The target is a DUF6894 family protein from Methylobacterium, or possibly one domain of it: MAVSDPAEIAVGACGKVGKTSMPRRLYRFHCLGGGDAVFDLCGRWLSSIREVRQQADRVALALMIGVSCQDWTMWFVDVRDAAGRLVLMRAFTVVKVA

Its binding site combines strands with neighbouring loops and helices. The binder is a nanobody (VHH), numbered sequentially along its chain, and starts as: EVQLVESGGGLVQPGGSLRLSCAASGFTVSSYNMGWFRQAPGQEREFVALIASIRGITDYSDSARGRFTISRDNAKNTVYLQMNSLKPEDTGVYFCAAIKESASVEAGFYDYWGQGTQVTVSS

This is the structural model for those sequences.
């Protein structure tokens, strides 16, 4: 059964992701560490587990580059789906700075 | 060389308890993200519990929360699943899984799997 989903096109305030042949789902990439948090209020529409892992790495890297002299050993990306269920938890320490 | 061996399954009456063990070799359990999944008859493999390498953070499925506890013993290189207040719905094959870099509720993320241990809850 082919399903057309206009919601894939209408990612409003956080930008528009181009339509693909695979359904996209909304994921939120929160960064947590110790007692601190950087919450992802917008999220990102992605269509595969590989994209989710790649995006988690980009989010972690962006924070580590943007905040010098911070100990990241207790930090991780907490990836949630649209229902708020955990999808992926990825430690900052496993993300390579390239 | 990486192996996961589950044990502790069996037949138990409703309301009973079991402790599953997952003995690991070829890696240190504290440096990996470890999970328990189960497959009920006629169903897909589903998430039960995980313990992340970072800070030992745990998460549970809705059906497991409050009844099951995941833990690890680094000296024995073993992960446990303590299952209390067991119900017939908990019947299935329980699998231990491991992945180095990311913990997840999605079975597809895990690189290493054990062979499973049967848990049967019936009167």
């Amino acid at each position: 059964m082919a399903v057309s989903d206009p919601a894939e096109i209408a990612v409003g305030a956080c930008g528009k992701v181009g339509k693909t042949s695979m359904p996209r789902r909304l994921y939120r990439f929160h960064c947590l560490g110790g007692g601190d948090a950087v919450f992802d209020l917008c999220g990102r529409w992605l269509s595969s587990i590989r994209e989710v892992r790649q995006q988690a790495d980009r989010v972690a890297l962006a924070l580590m580059i943007g905040v010098s002299c911070q100990d990241w050993t207790m930090w991780f990306v907490d990836v949630r789906d649209a229902a708020g269920r955990l999808v992926l938890m990825r430690a900052f320490t496993v993300v390579k700075v390239a | 060389e990486v192996q996961l061996v589950e044990s502790g399954g069996g037949l138990v009456q409703p309301g009973g308890s079991l402790r599953l063990s997952c003995a690991a070799s070829g890696f240190t359990v504290s440096s990996y993200n470890m999970g328990w999944f189960r497959q009920a008859p006629g169903q897909e493999r589903e998430f039960v519990a995980l313990i992340a390498s970072i800070r030992g953070i745990t998460d549970y499925s809705d059906s497991a929360r409050g009844r099951f506890t995941i833990s690890r013993d680094n000296a024995k290189n073993t992960v446990y699943l303590q299952m209390n207040s067991l119900k017939p719905e908990d019947t299935g094959v329980y699998f231990c899984a491991a992945i180095k870099e990311s913990a997840s509720v999605e079975a597809g993320f895990y690189d290493y799997w054990g062979q499973g241990t049967q848990v049967t809850v019936s009167s």

On the target, the site runs from L86 into the V87–A91 strand and includes loop residue M74, strand residues F76 and R80, and helical residues I49, V52, R53 and V94. All structures and outcomes here are computed, so even plausible effects on binding are predictions rather than measurements. Each trial edits the parent, meaning the best design so far, and is compared with it.

Trial 1 makes A103R in CDR3, where the alanine forms a backbone-to-backbone hydrogen bond with target M89. The variant ranks lower and is dropped. It cannot be placed reliably on the target, so its contacts are unknown. A long, charged side chain may not fit where the backbones come so close.

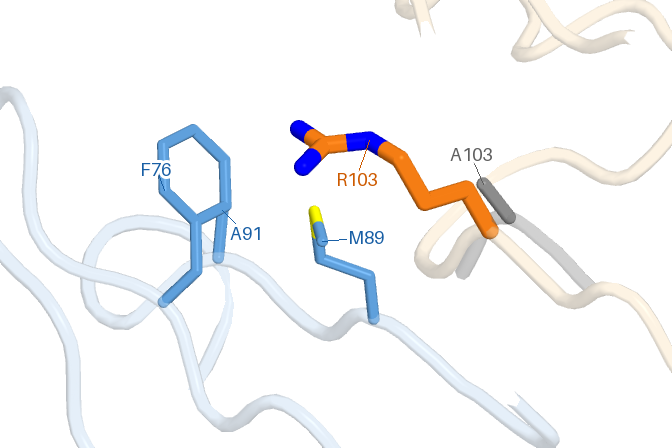
A103R beside target F76, M89 and A91, with the old side chain in gray, the new one in orange and target residues in blue. Each close-up shows one of several predicted models, with close polar atoms joined by dashes; only those that persist from model to model count as bonds in the text.

In trial 2, D59Y replaces a CDR2 aspartate that rests against target L86. Predicted affinity increases, and the variant becomes the parent. Y59 still lies against L86 and also hydrogen-bonds to its backbone. Tyrosine probably suits this spot by offering a ring to the leucine side chain and a hydroxyl to the main chain.

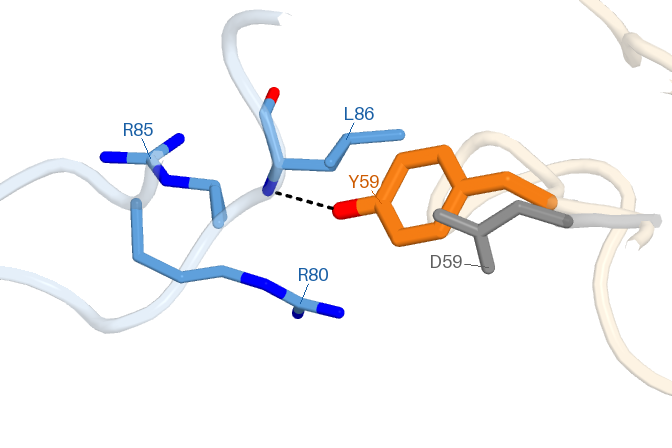
D59Y with target R80, R85 and L86.

Trial 3 pairs S102D with F109E in CDR3. The serine touches target L88 and hydrogen-bonds to R90, while the phenylalanine lies against target I49 and L88. The pair ranks higher and is kept. D102 forms salt bridges with target R53 and R90 and still touches L88, and E109 bridges to R53 while staying against I49. Nearby, binder A103 settles onto target M89, and a backbone hydrogen bond from binder V105 to target V87 replaces the one made by binder S104. Matching acids to arginines likely helps, though neither edit is tested alone.

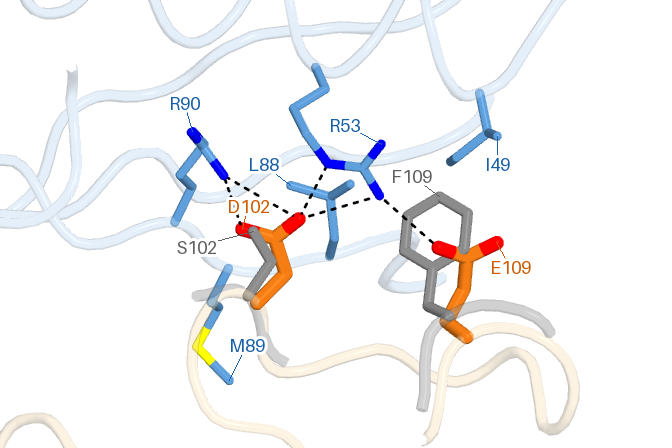
S102D and F109E among target I49, R53, L88, M89 and R90.

Y59E and S104W come together in trial 4. Y59 has its packing and hydrogen bond with target L86, and S104 in CDR3 only grazes target V87 and L88. The result is a better predicted binder, so both edits carry forward. E59 trades the hydrogen bond for a salt bridge with target R80 and stays on L86. W104 spreads across target I49, V52, R53, V87 and L88, plausibly filling a largely nonpolar space between helix and strand.

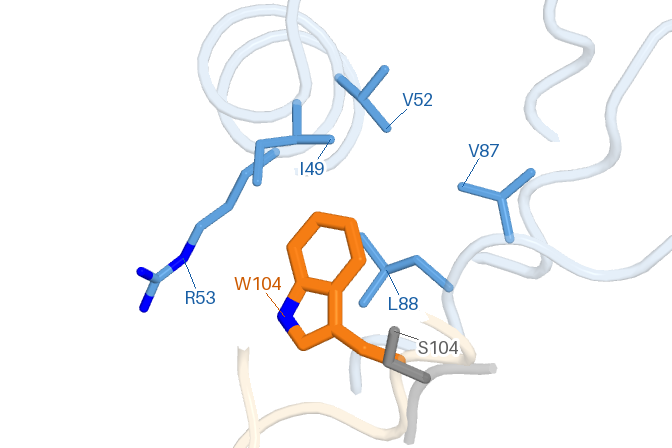
S104W with target I49, V52, R53, V87 and L88.

Trial 5 combines A52Y and D102Q. A52 in CDR2 lightly touches target M89, and D102 holds the salt bridges to target R53 and R90. Predicted affinity decreases sharply, and the parent stands. No dependable complex emerges. The tyrosine could crowd the strand, the neutral glutamine could weaken the pull of the arginines, or both.

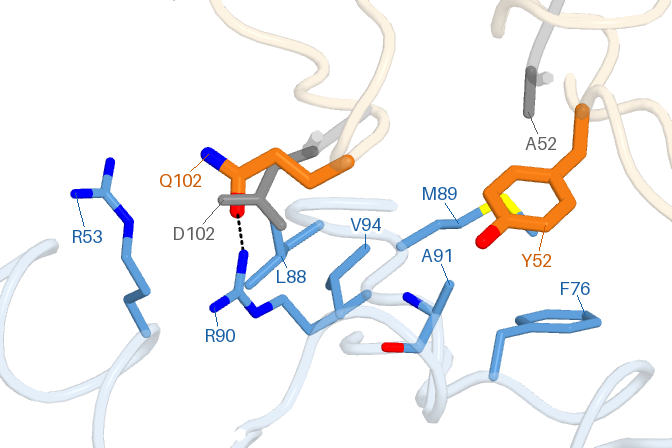
A52Y and D102Q near target R53, F76, M89 and R90.

Trial 6 makes L50M and I57F in CDR2. The leucine brushes target L86 and M89, and the isoleucine sits against target F76 and M89. This design ranks far lower. M50 now presses on M89 and F57 keeps the isoleucine's partners, but binder A103 loses its packing against M89. Crowding around that target methionine is a possible cause.

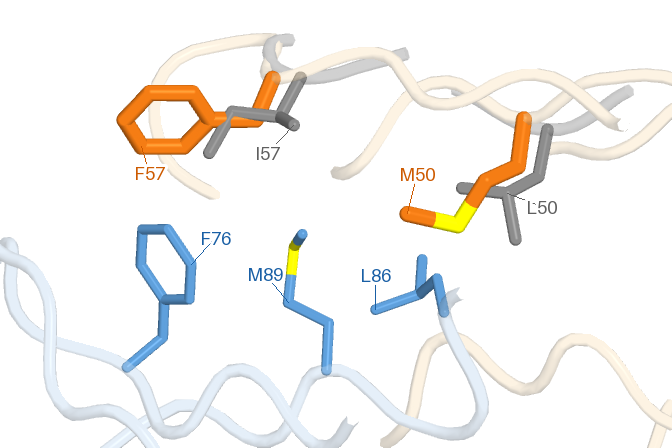
L50M and I57F around target F76, L86 and M89.

In trial 7, A52Y is paired with E59Y, changing the alanine at the edge of target M89 and the glutamate that meets target R80 and L86. The variant is a much poorer predicted binder, with no trustworthy placement. Tyrosine at 59 is tolerated in earlier parents, which casts suspicion on Y52, although giving up the salt bridge may also matter.

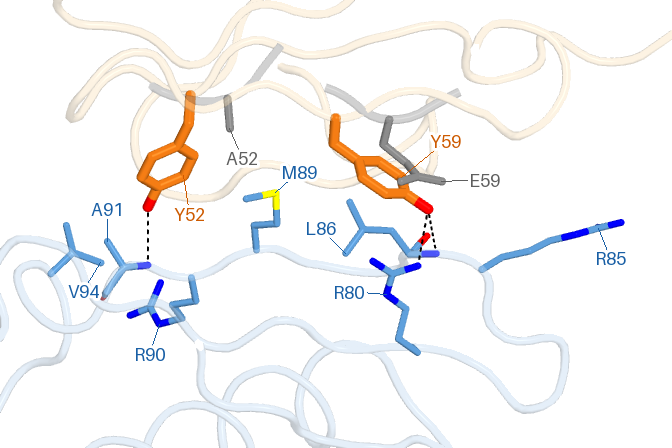
A52Y and E59Y with target R80, L86, M89 and A91.

Trial 8 introduces I54M and E101W. I54 in CDR2 nestles against target M74, F76 and A91, whereas E101 in CDR3 just reaches target R90 and V94. The design ranks far below the parent. Its position on the target is too uncertain for contacts to explain the drop or single out either edit.

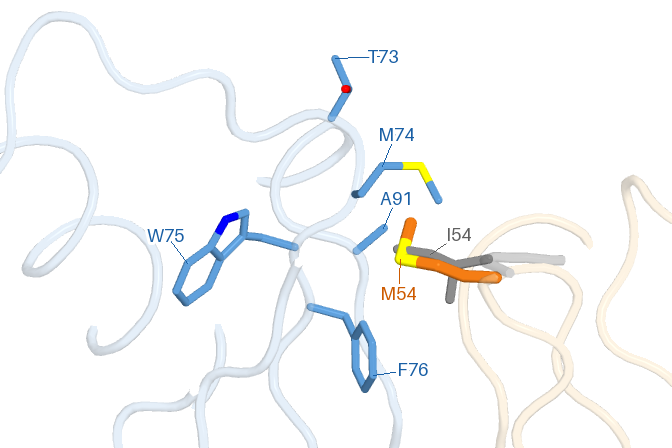
I54M beside target T73, M74, W75, F76 and A91.

Trial 9 makes W104S alone, replacing the tryptophan that spans target I49, V52, R53, V87 and L88. Predicted affinity decreases steeply. The serine only skims V87 and L88, and binder D102 also loses its contact with target L88. This isolates W104 as an important contributor, probably through the surface its large ring buries.

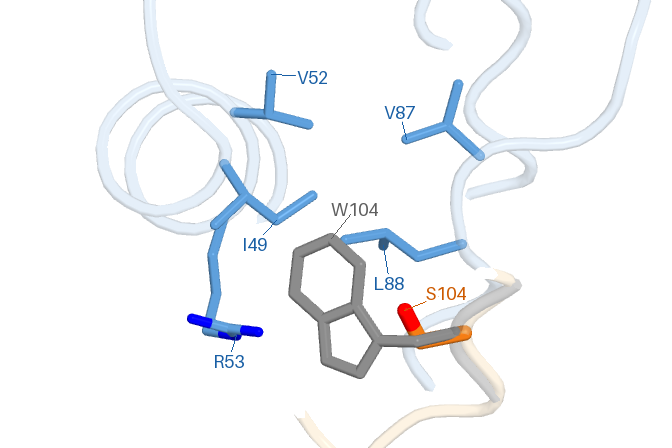
W104S with target I49, V52, R53, V87 and L88.

The edit in trial 10 is V105Y. This CDR3 valine lies against target L86 and V87 and shares a backbone hydrogen bond with V87. The variant ranks much lower. Y105 retains all of those contacts, while binder A103 no longer packs against target M89. The bulky ring may shift the loop, but the contacts hardly account for so large a fall.

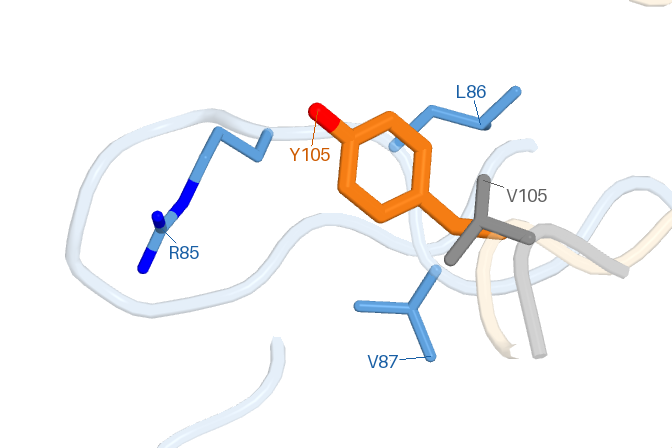
V105Y next to target R85, L86 and V87.

Trial 11 joins D102Q to A103M, altering the aspartate paired with target R53 and R90 and the alanine held against target M89. A far poorer predicted binder results, and its bound arrangement is unresolved. Lost charge and added bulk beside the strand are both reasonable explanations.

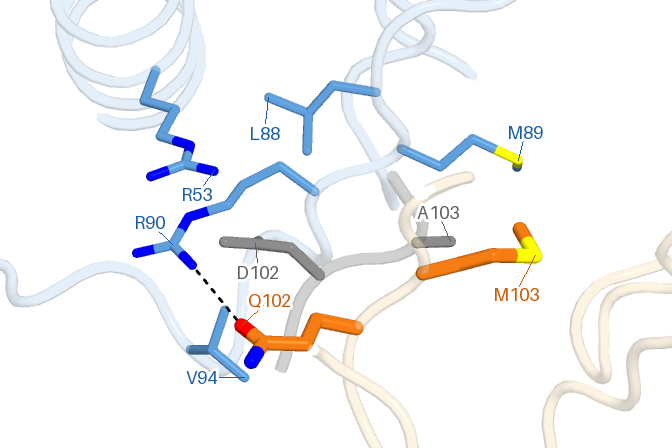
D102Q and A103M with target R53, L88, M89, R90 and V94.

In trial 12, R55Y changes a CDR2 arginine that leans on target M74. Predicted affinity decreases greatly. Yet Y55 touches target M74 and F76 and hydrogen-bonds to the backbones of G34 and M74. The contacts do not explain this result: a richer set of them need not mean a better design.

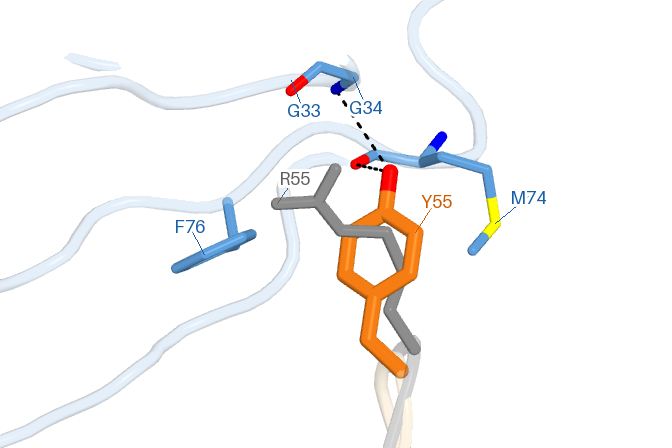
R55Y beside target G33, G34, M74 and F76.

Trial 13 tests I54T with E101D. The isoleucine contacts target M74, F76 and A91, and the glutamate sits at the fringe of target R90 and V94. The pair ranks far lower. D101 rests on V94, but T54 keeps only a faint contact with A91. Losing the nonpolar packing at 54 seems the likelier cause, though the edits are not separated.

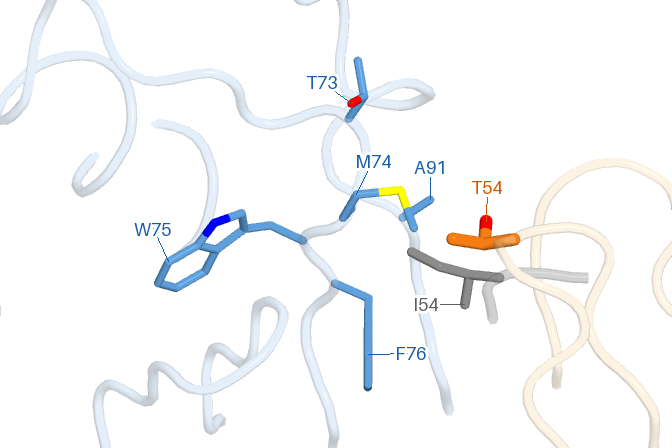
I54T with target T73, M74, W75, F76 and A91.

Trial 14 makes A103V, where the alanine both packs against target M89 and bonds to its backbone. The variant is a much poorer predicted binder. Valine preserves both interactions, so the contacts give no direct reason. Taken with the arginine and methionine variants, the result suggests little room for more than a methyl group.

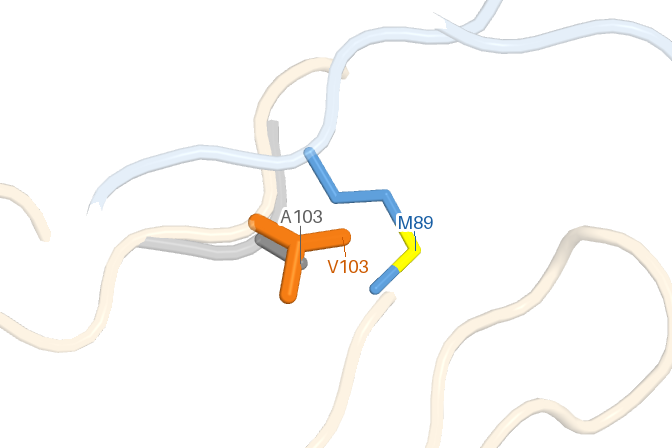
A103V against target M89.

L50N and E59D make up trial 15. L50 is in glancing contact with target L86 and M89, and E59 reaches target R80 while touching L86. Predicted affinity decreases sharply, and no reliable complex is obtained. Asparagine may be too polar for its surroundings, and the shorter aspartate may fall short of R80.

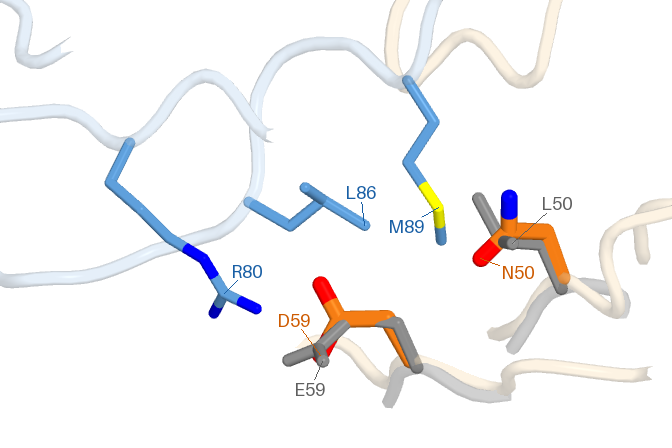
L50N and E59D near target R80, L86 and M89.

Trial 16 combines L50I and V105T. The leucine skirts target L86 and M89, while the valine lies along target L86 and V87, backbone-bonded to the latter. This design ranks higher and becomes the parent. I50 remains a marginal contact. T105 keeps the backbone bond and the L86 packing, and adds hydrogen bonds to the main chain of L86 and V87. A hydroxyl on a valine-sized side chain plausibly explains the gain, although I50 may contribute.

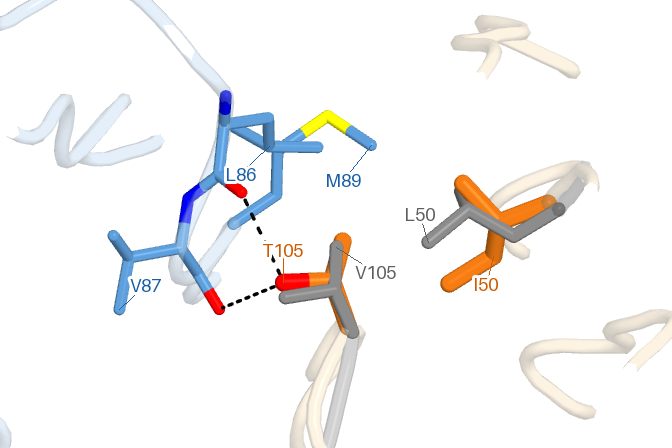
L50I and V105T with target L86, V87 and M89.

Trial 17 makes E59V and W104F. The glutamate engages target R80 and L86, and the tryptophan covers target I49, V52, R53, V87 and L88. The variant ranks far lower and is not kept. V59 touches L86 and M89 but cannot form the salt bridge, and F104 no longer reaches V52 or V87. Either loss could be responsible, and a new salt bridge between binder E101 and target R90 apparently does not compensate.

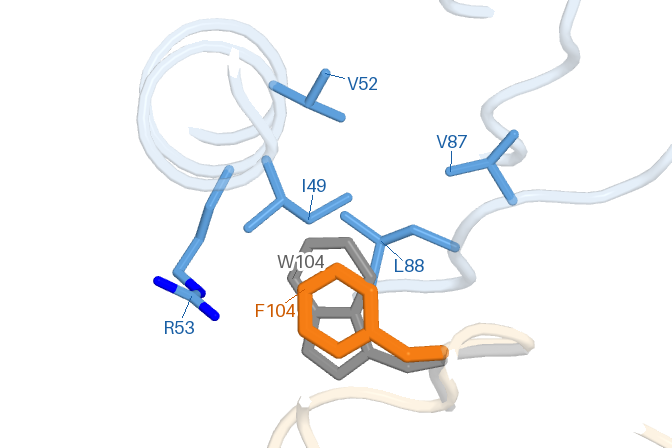
W104F among target I49, V52, R53, V87 and L88.

The best design overall comes from trial 16. It ranks far higher than the start, has a confidently predicted interface, and carries the net edits L50I, D59E, S102D, S104W, V105T and F109E: EVQLVESGGGLVQPGGSLRLSCAASGFTVSSYNMGWFRQAPGQEREFVAIIASIRGITEYSDSARGRFTISRDNAKNTVYLQMNSLKPEDTGVYFCAAIKEDAWTEAGEYDYWGQGTQVTVSS

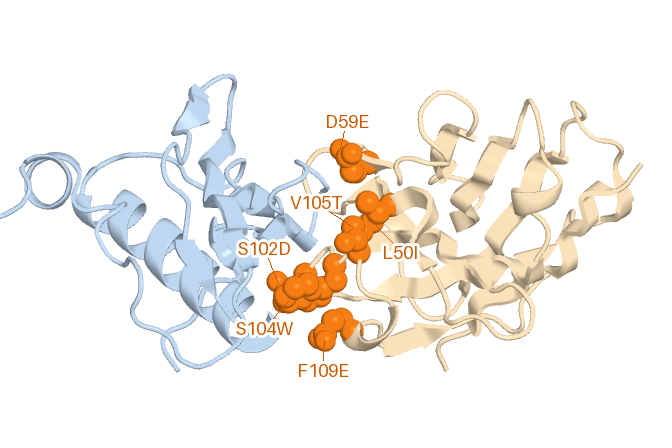
The whole final complex, with the target in pale blue, the binder in pale orange and side chains that differ from the start as orange spheres.

Against this target, the predictions favor a CDR3 whose backbone pairs with the target strand at V87 and M89. Along that stretch of the binder, they prefer an acid at 102 for target R53 and R90, a small alanine at 103, tryptophan at 104 to span helix and strand, and a compact residue at 105, with threonine able to bond to the target backbone. E109 arrives alongside D102, but its own role is uncertain: it is not among the final contacts, where binder E106 touches target I49.

In CDR2, the favored design has isoleucines at 54 and 57 covering the nonpolar patch of target M74, F76 and M89, with alanine at 52, a branched nonpolar residue at 50, arginine at 55, and glutamate at 59 reaching target R80. Several of these preferences rest on paired edits. The clearest things to avoid, each shown by a single edit, are enlarging binder 103, shrinking 104 to serine, and placing tyrosine at 55 or 105. Paired edits also argue against neutralizing 102, making 50 or 54 polar, and adding bulk around target M89.